The target was glyceraldehyde-3-phosphate dehydrogenase from Euryarchaeota.

Target sequence: MLSVGVNGYGTIGKRVADAVVAQPDMELVGVAKTRPNYEAERAVKNGYPLYAAIEERAEKFDAAGIELAGLVEELVDEADVMVDATPSGIGAENKSLYDEYDTPALYQGGEDADLVDTSFNAVSYTHL

Starting nanobody (VHH), numbered sequentially along the chain: EVQLVESGGGLVQAGGSLRLSCVASGITVSKQILAWYRQPPGNERDWVATIFPDRLSYADSVKGRFTVSRDNAKNTLYLQMNSLEPEDTATYYCWDLFKMIWGQGTLVTVSS

Co-folded model of the target and the binder:
């Protein structure tokens, strides 16, 4: 059983999370978001554990009535592999986070090809 | 455009072997999570095997008999099927988890 964390829950992050849940050999640990928006609410309503990607913003989720399972560092620490579905340019910063926990990462967001030479590259996405 | 094309299916006697191929375009197989599924006649699709960047996973019914691999130079995923049984008769599909795309399938028939 492979445990998977998804950083980002836009169009691609949702598709990846749903696909992970459908796989018999995988378990979704949770998804991470930076803001308490409609996408974050949808993740919780789908039953996915939600993690705050920016610690300083965690209280904003509580103020919006959105339940958090923890911070993104906890998600990364628990997962066997991360799928990064964050907007272009953010995946490179997240690489440092994943490397700190020695967690392999696959990049499905808008990660710049020059910054990710051994990981999955994804279709570029508009920033949110 | 992403495409997955399976081939290598056919008729084989019980105890025999086949190797299936899934040729990919529009993706790089070494940078994907890819899976084999099979659909027995009149039944649902069943998971067979998954290839991750750093590990492999198999359904219990095929462990020790089937081996998944890839050839990065040919952008191709393989399924080596040994010790085939009539219960392995199915249309075999490859699937890309991230793109949510199936191939058209290749039929494997195992006769007793």
């Amino acid at each position: 059983m492979l445990s998977v964390g998804v950083n980002g829950y836009g169009t691609i992050g949702k598709r990846v999370a749903d696909a992970v849940v459908a796989q018999p050999d995988m378990e979704l640990v949770g998804v991470a978001k930076t803001r308490p928006n409609y996408e974050a609410e949808r993740a919780v309503k789908n039953g996915y554990p939600l993690y705050a990607a920016i610690e300083e913003r965690a209280e904003k989720f509580d103020a919006a009535g959105i339940e958090l399972a923890g911070l993104v560092e906890e998600l990364v620490d628990e997962a066997d592999v991360m799928v990064d579905a964050t907007p272009s340019g953010i995946g490179a910063e997240n690489k440092s986070l994943y490397d700190e926990y020695d967690t392999p990462a696959l990049y499905q967001g808008g990660e710049d090809a020059d910054l990710v030479d051994t990981s999955f590259n994804a279709v570029s996405y508009t920033h949110l | 455009e992403v495409q997955l094309v399976e081939s290598g299916g056919g008729l084989v006697q019980a105890g025999g072997s086949l190797r299936l191929s899934c040729v990919a375009s529009g993706i790089t197989v070494s940078k994907q999570i890819l899976a084999w599924y099979r659909q027995p006649p009149g039944n649902e699709r069943d998971w067979v095997a998954t290839i991750f960047p750093d590990r492999l996973s198999y359904a219990d019914s095929v462990k020790g008999r089937f081996t998944v691999s890839r050839d990065n130079a040919k952008n191709t995923l393989y399924l080596q099927m040994n010790s085939l049984e009539p219960e392995d008769t199915a249309t075999y599909y490859c699937w890309d988890l991230f793109k949510m795309i199936w191939g058209q399938g290749t039929l494997v028939t195992v006769s007793s």

All structures and changes in binding were predicted by computation, and none was confirmed by measurement.

## Step 1: Ser57Leu

The binder's Ser57, in CDR2, lay against Asp25 in a target loop and hydrogen-bonded to it. Owing to Ser57Leu, the complex was predicted to weaken sharply. The variant could not be placed reliably on the target, probably because leucine offered no hydrogen bond to the aspartate. The starting design remained the running best.

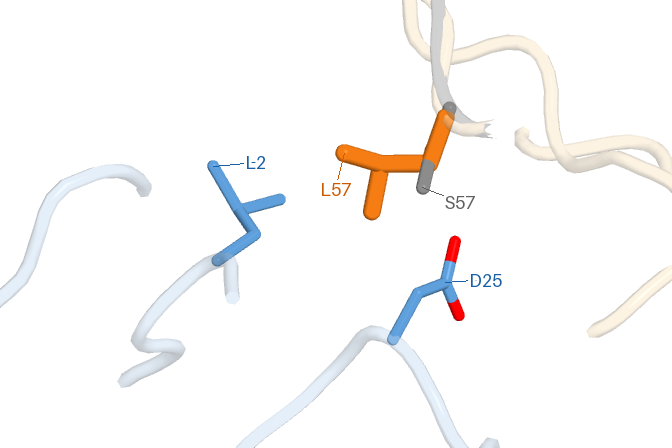
Ser57Leu, overlaid on the earlier pose, with the old side chain gray, the new one orange and target residues Leu2 and Asp25 blue. Throughout, dashed lines are the polar contacts of just the one model drawn; the text counts only contacts that most of the models share.

## Step 2: Thr50Trp/Phe98Glu

Thr50 in CDR2 also hydrogen-bonded to the target's Asp25, while Phe98 in CDR3 rested on its Val16, Val83, Leu106 and Gln108. Thr50Trp/Phe98Glu, applied to this binder, yielded a far looser predicted binder. No dependable pose emerged. Either substitution could have been responsible, since one replaced a small hydroxyl side chain with a bulky ring and the other brought charge to a largely hydrophobic patch.

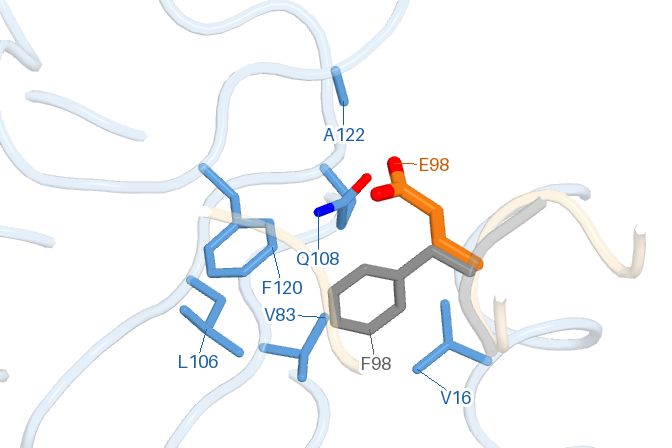
Phe98Glu, overlaid on the earlier pose, near target residues Val16, Val83, Leu106 and Gln108.

## Step 3: Ile33Val/Thr50Gly

Ile33 in CDR1 contacted Leu106 on a target strand, and Thr50 bonded to the target's Asp25. The predicted affinity of the Ile33Val/Thr50Gly variant came out far behind the running best. Its position on the target was uncertain. Both side chains shrank, which may have cost hydrophobic contact as well as a hydrogen bond.

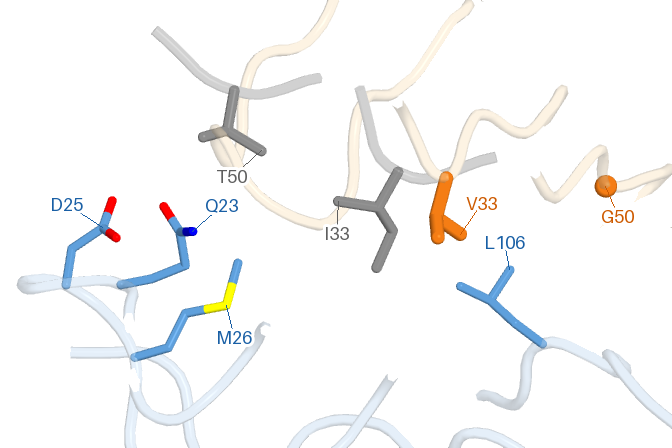
Ile33Val/Thr50Gly with target residues Gln23, Asp25, Met26 and Leu106.

## Step 4: Arg55Ala

Arg55 in CDR2 lay along the target's Leu2. The Arg55Ala variant was predicted to be a much worse binder than the running best. It had no convincing pose. Arginine's long aliphatic stem can cover a hydrophobic neighbor, and alanine was presumably too short to do so.

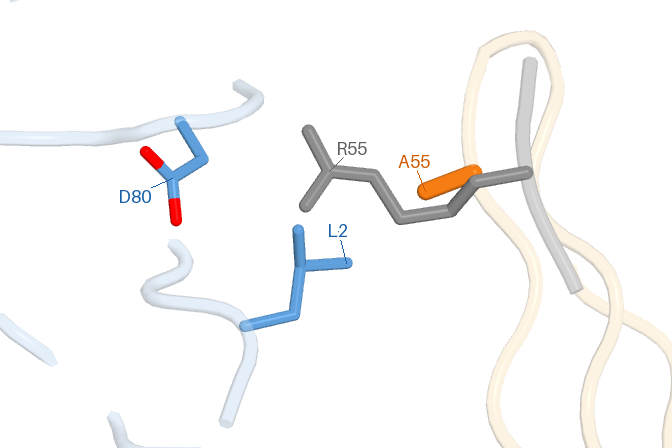
Arg55Ala with target residues Leu2 and Asp80.

## Step 5: Pro53Arg

Pro53 in CDR2 sat against the target's Leu106. Once Pro53Arg was introduced, the modelled interaction strengthened greatly, and the variant became the running best.

Arg53 only grazed the target's Pro104, so its own contacts did not explain the gain. The binder shifted, however. Its Phe52 moved from the target's Met26 to Val81 and Pro104, its framework Tyr37 settled against Gln23, and its Leu97 left Ala19. Removing the rigid proline may have let CDR2 seat itself better.

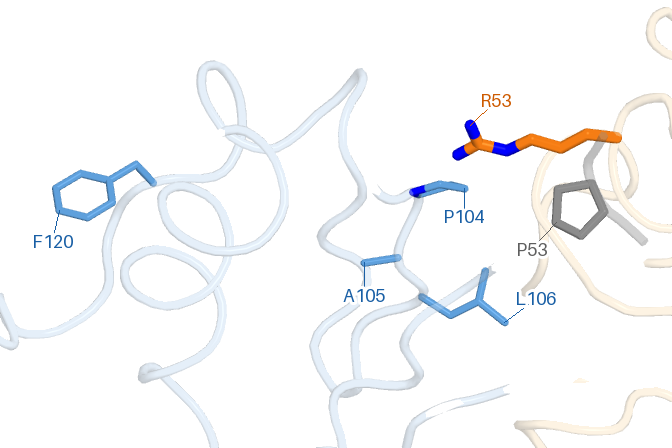
Pro53Arg with target residues Pro104, Ala105, Leu106 and Phe120.

## Step 6: Arg55Asn/Ser57Lys

In the new pose, Arg55 touched the target's Leu2 and formed a salt bridge with its Asp80, while Ser57 still bonded to its Asp25. All told, the Arg55Asn/Ser57Lys variant was expected to bind far more weakly. No reliable complex was obtained. Asparagine lacked arginine's reach and charge, and lysine may not have replaced serine's short hydrogen bond, but the effects could not be separated.

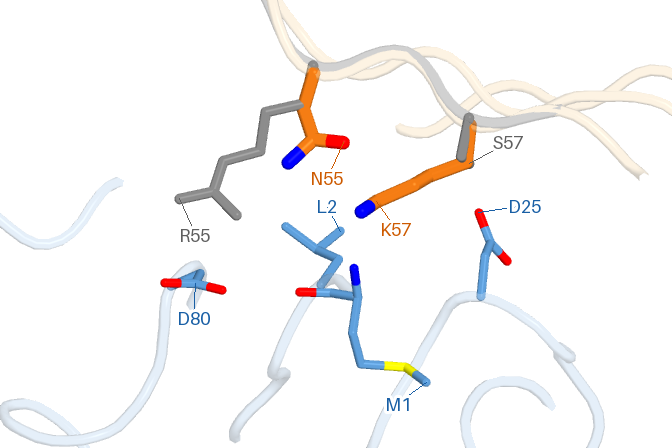
Arg55Asn/Ser57Lys, overlaid on the earlier pose, near target residues Leu2, Asp25 and Asp80.

## Step 7: Ile33Tyr/Thr50Tyr

Ile33 still touched the target's Leu106, and Thr50 its Asp25. Owing to Ile33Tyr/Thr50Tyr, the predicted complex weakened severely. The pose was left unresolved. Tyrosine has a hydroxyl, but carries it much farther from the backbone than threonine does, and the rings may have crowded the interface.

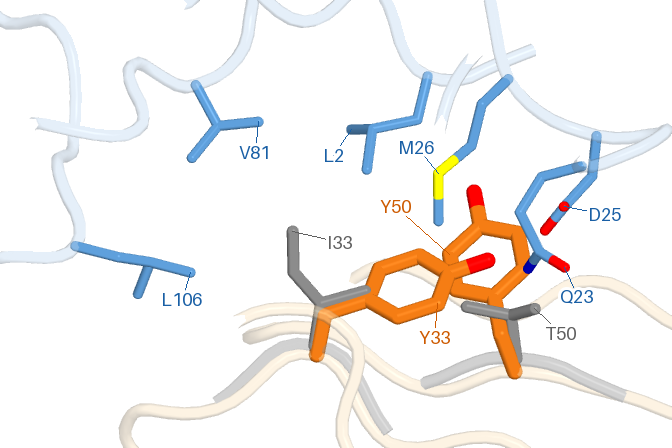
Ile33Tyr/Thr50Tyr, overlaid on the earlier pose, near target residues Asp25, Met26, Val81 and Leu106.

## Step 8: Leu97Asp

Leu97 in CDR3 nestled against the target's helical Val20 and its strand residue Met26. Leu97Asp yielded a much looser binder in the prediction. The variant found no trustworthy placement. Burying a carboxylate among nonpolar side chains is costly, so this position appeared to need a hydrophobic residue.

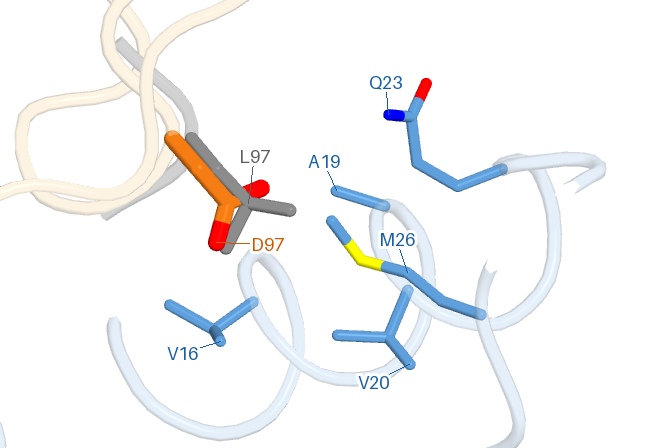
Leu97Asp, overlaid on the earlier pose, near target residues Ala19, Val20 and Met26.

## Step 9: Phe52Leu/Phe98Leu

Phe52 covered the target's Leu2, Val81 and Pro104, and Phe98 its Val16, Val83, Leu106, Tyr107 and Gln108. The computed affinity of the Phe52Leu/Phe98Leu variant came out about even with the running best, which was retained.

Leu52 exchanged Pro104 for Leu106, and Leu98 kept Val16, Val83 and Leu106. The binder's Arg53 gained a hydrogen bond to the backbone of the target's Ala105, and its Leu97 took over the target's Ala19 and Gln23 from Trp95. Both substituted sites seemed to need hydrophobic bulk, though not necessarily a ring.

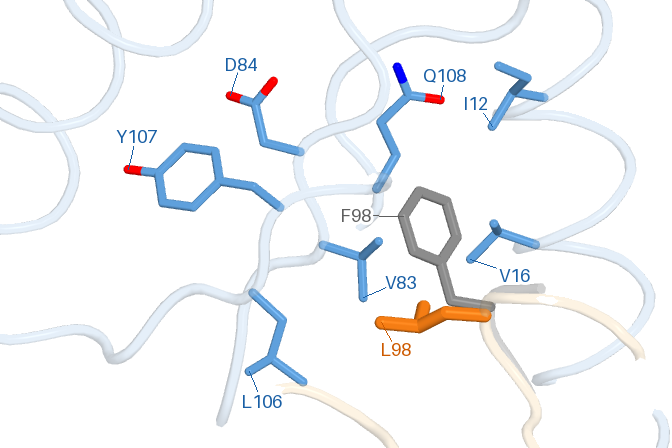
Phe98Leu with target residues Val16, Val83, Leu106, Tyr107 and Gln108.

## Step 10: Thr50Leu/Arg53Trp

Thr50 bonded to the target's Asp25, and Arg53 just reached its Pro104. The Thr50Leu/Arg53Trp variant was predicted to be a far worse binder than the running best. No clear binding mode appeared. Leucine could not bond to the aspartate, a plausible cause, although the bulky tryptophan may also have contributed.

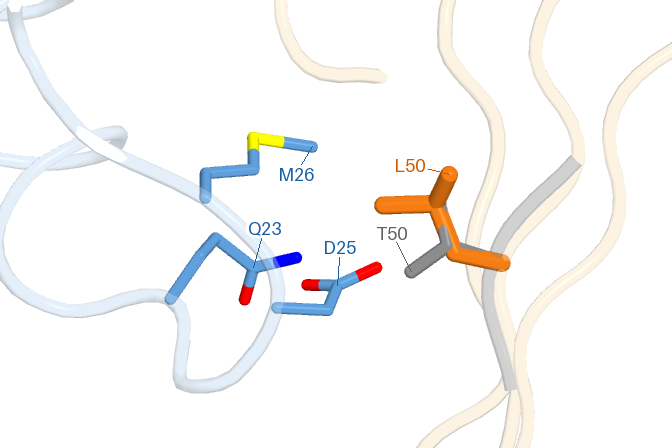
Thr50Leu, overlaid on the earlier pose, near target residues Gln23, Asp25 and Met26.

## Step 11: Thr50Ala/Phe98Leu

Thr50 held the target's Asp25, and Phe98 spanned the patch from its Val16 to its Leu106 and Gln108. Once Thr50Ala/Phe98Leu was introduced, the predicted interaction weakened greatly.

Ala50 hardly reached Asp25. Leu98 kept the target's Leu106, Tyr107 and Gln108, while the binder's Met100 picked up Val16. Since Phe98Leu had been tolerated in step 9, the missing hydroxyl at position 50 was the likelier cause.

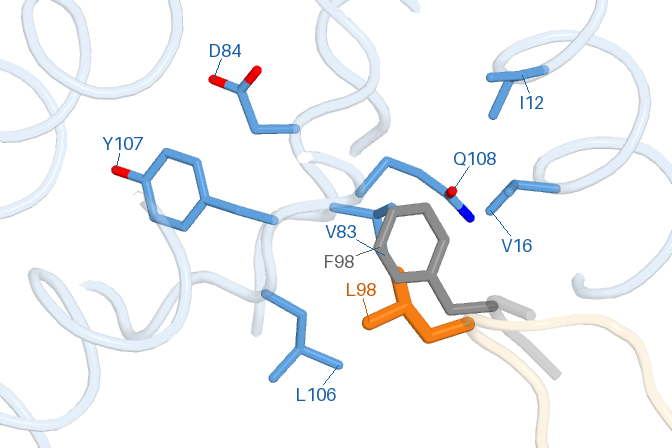
Phe98Leu with target residues Val16, Val83, Leu106, Tyr107 and Gln108.

## Step 12: Arg55Ile

Arg55 lay on the target's Leu2 and paired with its Asp80. All told, the Arg55Ile variant was computed to bind much more weakly. Ile55 lost the salt bridge and only brushed Leu2, and the binder's Tyr37 lost its packing against the target's Gln23. Hydrophobicity alone seemed insufficient here without length or a polar tip.

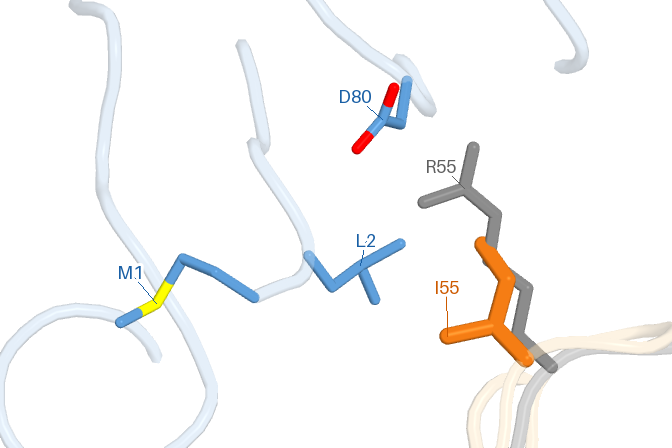
Arg55Ile with target residues Met1, Leu2 and Asp80.

## Step 13: Thr50Phe/Arg53Ile

Thr50 was bonded to the target's Asp25, and Arg53 was in marginal contact with its Pro104. Owing to Thr50Phe/Arg53Ile, the modelled complex weakened drastically. It had no well-defined pose. This fitted a need for a small hydroxyl side chain at position 50, although Arg53Ile could not be cleared of blame.

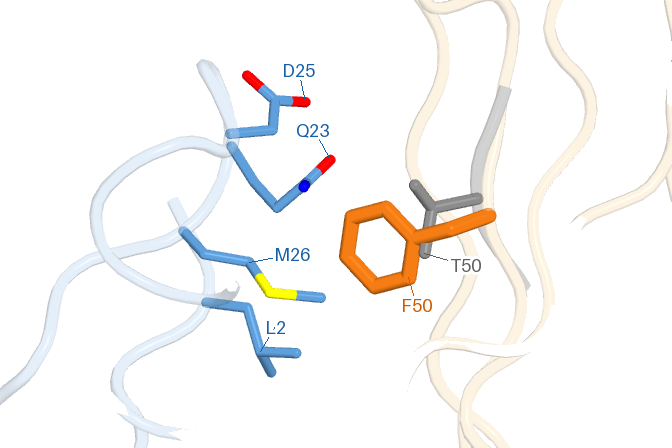
Thr50Phe with target residues Leu2, Gln23, Asp25 and Met26.

## Step 14: Lys31Gly/Phe98Leu

Lys31 in CDR1 leaned on the target's Asp114, and Phe98 occupied the patch around its Val16, Val83 and Leu106. Lys31Gly/Phe98Leu yielded a tighter predicted binder, and both substitutions were carried forward.

Gly31 only skimmed the target's Leu106. As in step 11, Leu98 contacted Leu106, Tyr107 and Gln108, and the binder's Met100 took up Val16. The contacts did not explain the gain. Glycine may have relaxed CDR1, but neither substitution was tested alone.

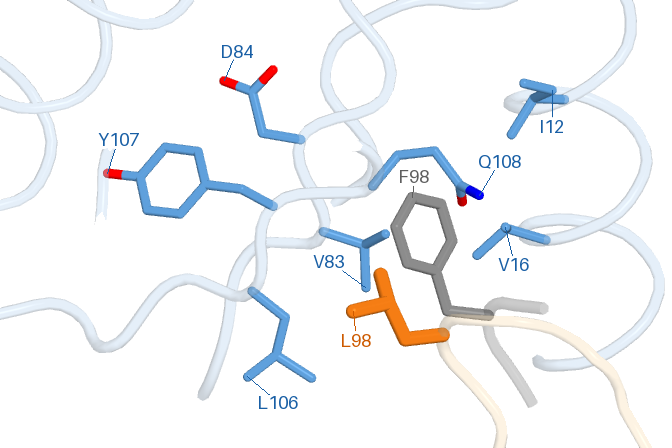
Phe98Leu with target residues Val16, Val83, Leu106, Tyr107 and Gln108.

## Step 15: Phe52Ile/Ser57Asn

Phe52 rested on the target's Leu2, Val81 and Pro104, and Ser57 bonded to its Asp25. The predicted affinity of the Phe52Ile/Ser57Asn variant came out behind the running best.

Asn57 preserved the bond, and Ile52 traded Pro104 for Leu106. The pose moved. The binder's Arg53 and Leu97 gained contacts, but its Ile33, Trp95 and Leu98 lost the target's Leu2, Gln23 and Tyr107, respectively. The new shapes may have fitted less well despite their similar chemistry.

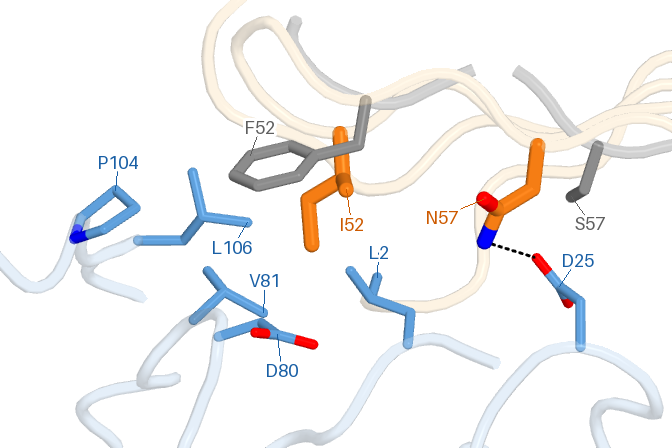
Phe52Ile/Ser57Asn with target residues Leu2, Asp25, Val81, Pro104 and Leu106.

## Step 16: Arg55Tyr/Met100Leu

Arg55 touched the target's Leu2, bonded to its Met1 backbone and paired with its Asp80. Met100 in CDR3 lay on the target's helical Arg15 and Val16. The Arg55Tyr/Met100Leu variant was predicted to be a better binder and became the running best.

Tyr55 covered Met1 and Leu2 and hydrogen-bonded to both the backbone and side chain of Asp25, while Leu100 kept methionine's contacts. The binder's Trp47 and Thr50 gained the target's Gln23, and Leu97 gained Ala19. Its Trp95 lost both, and Ser57 lost its bond to Asp25. Tyrosine's long, polar-tipped side chain plausibly made up for the salt bridge, though Leu100 may have shared the credit.

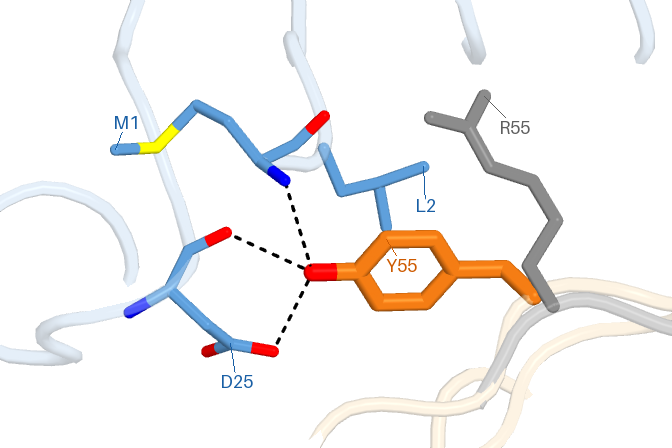
Arg55Tyr with target residues Met1, Leu2 and Asp25, the old binder overlaid on the new pose.

## Step 17: Thr50Ser/Ser57Lys

Thr50 now bonded to the target's Gln23 and Asp25, and Ser57 merely rested against Asp25. Once Thr50Ser/Ser57Lys was introduced, the predicted interaction persisted essentially unaltered, and the running best stood.

Ser50 kept the bond to Asp25 but not Gln23, and Lys57 lay against Asp25. The target's Met26 passed from the binder's Leu97 to its Ile33. Serine probably sufficed because it retained a short hydroxyl side chain. Lys57, present in step 6 too, may have been tolerated now that Tyr55 bonded to Asp25.

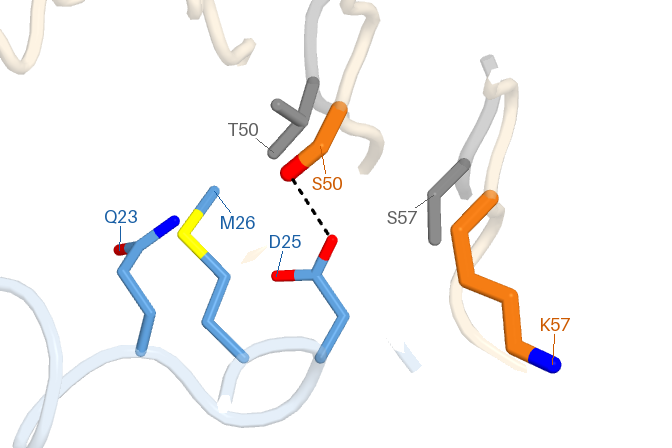
Thr50Ser/Ser57Lys with target residues Gln23, Asp25 and Met26.

## Step 18: Lys99Val/Leu100Asp

Lys99 in CDR3 hydrogen-bonded to the backbone of the target's Gln108, and Leu100 covered its Arg15 and Val16. All told, the Lys99Val/Leu100Asp variant was expected to bind more weakly.

Val99 lost the bond and scarcely met Arg15. Asp100 formed a salt bridge with Arg15 but gave up Val16, and the pose shifted, taking the binder's Trp47 and Thr50 off the target's Gln23. The new charge pair apparently did not repay these losses.

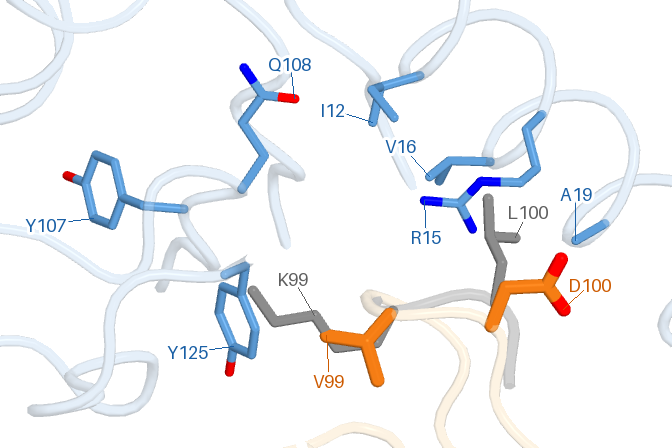
Lys99Val/Leu100Asp with target residues Arg15, Val16, Ala19 and Gln108.

## Step 19: Ile33Thr/Ser57Ile

Ile33 contacted the target's Val81 and Leu106, and Ser57 its Asp25. Owing to Ile33Thr/Ser57Ile, the complex was predicted to weaken sharply. No credible pose remained. One substitution put a polar group on a hydrophobic surface and the other a hydrophobic group beside an aspartate, so either might have done the damage.

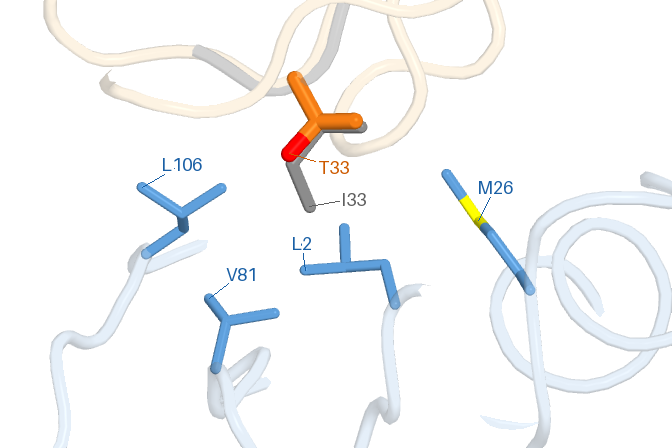
Ile33Thr, overlaid on the earlier pose, near target residues Leu2, Met26, Val81 and Leu106.

## The final design

The best design overall came from step 16 and carried Lys31Gly/Pro53Arg/Arg55Tyr/Phe98Leu/Met100Leu. It was predicted to bind far better than the starting design, with a confidently modelled interface.

Final sequence: EVQLVESGGGLVQAGGSLRLSCVASGITVSGQILAWYRQPPGNERDWVATIFRDYLSYADSVKGRFTVSRDNAKNTLYLQMNSLEPEDTATYYCWDLLKLIWGQGTLVTVSS

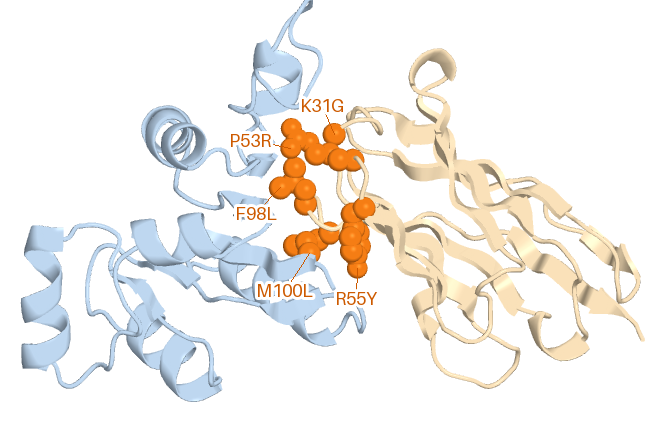
The final complex, with the target pale blue, the binder pale orange and the side chains that differ from the start as orange spheres.

## What the predictions favored

At the target's Gln23 to Asp25 loop, flanked by the binder's framework Tyr37 and Trp47, the predictions favored well-placed hydrogen bonds. Binder position 50 suited threonine or serine, and every variant with another residue there fared far worse, though always alongside a second substitution. Position 55 suited a long side chain with a polar tip, tyrosine or arginine, lying over the target's Leu2. Position 57 did best when polar.

Elsewhere the predictions favored hydrophobic cover. Binder Ile33 and Phe52 met the target's strands around Val81, Leu97 met Val20 and Met26, Leu98 met Leu106 and Tyr107, and Leu100 met Arg15 and Val16. Leucine could stand in for phenylalanine at 52 and 98. Arginine was strongly preferred to proline at 53, apparently through the overall pose, and Lys99 supplied a bond to the target's Gln108 backbone.

The changes to avoid, by these predictions, were acidic residues at binder positions 97, 98 and 100, short side chains at 55, aliphatic ones at 57, and added bulk or loss of the hydroxyl at 50.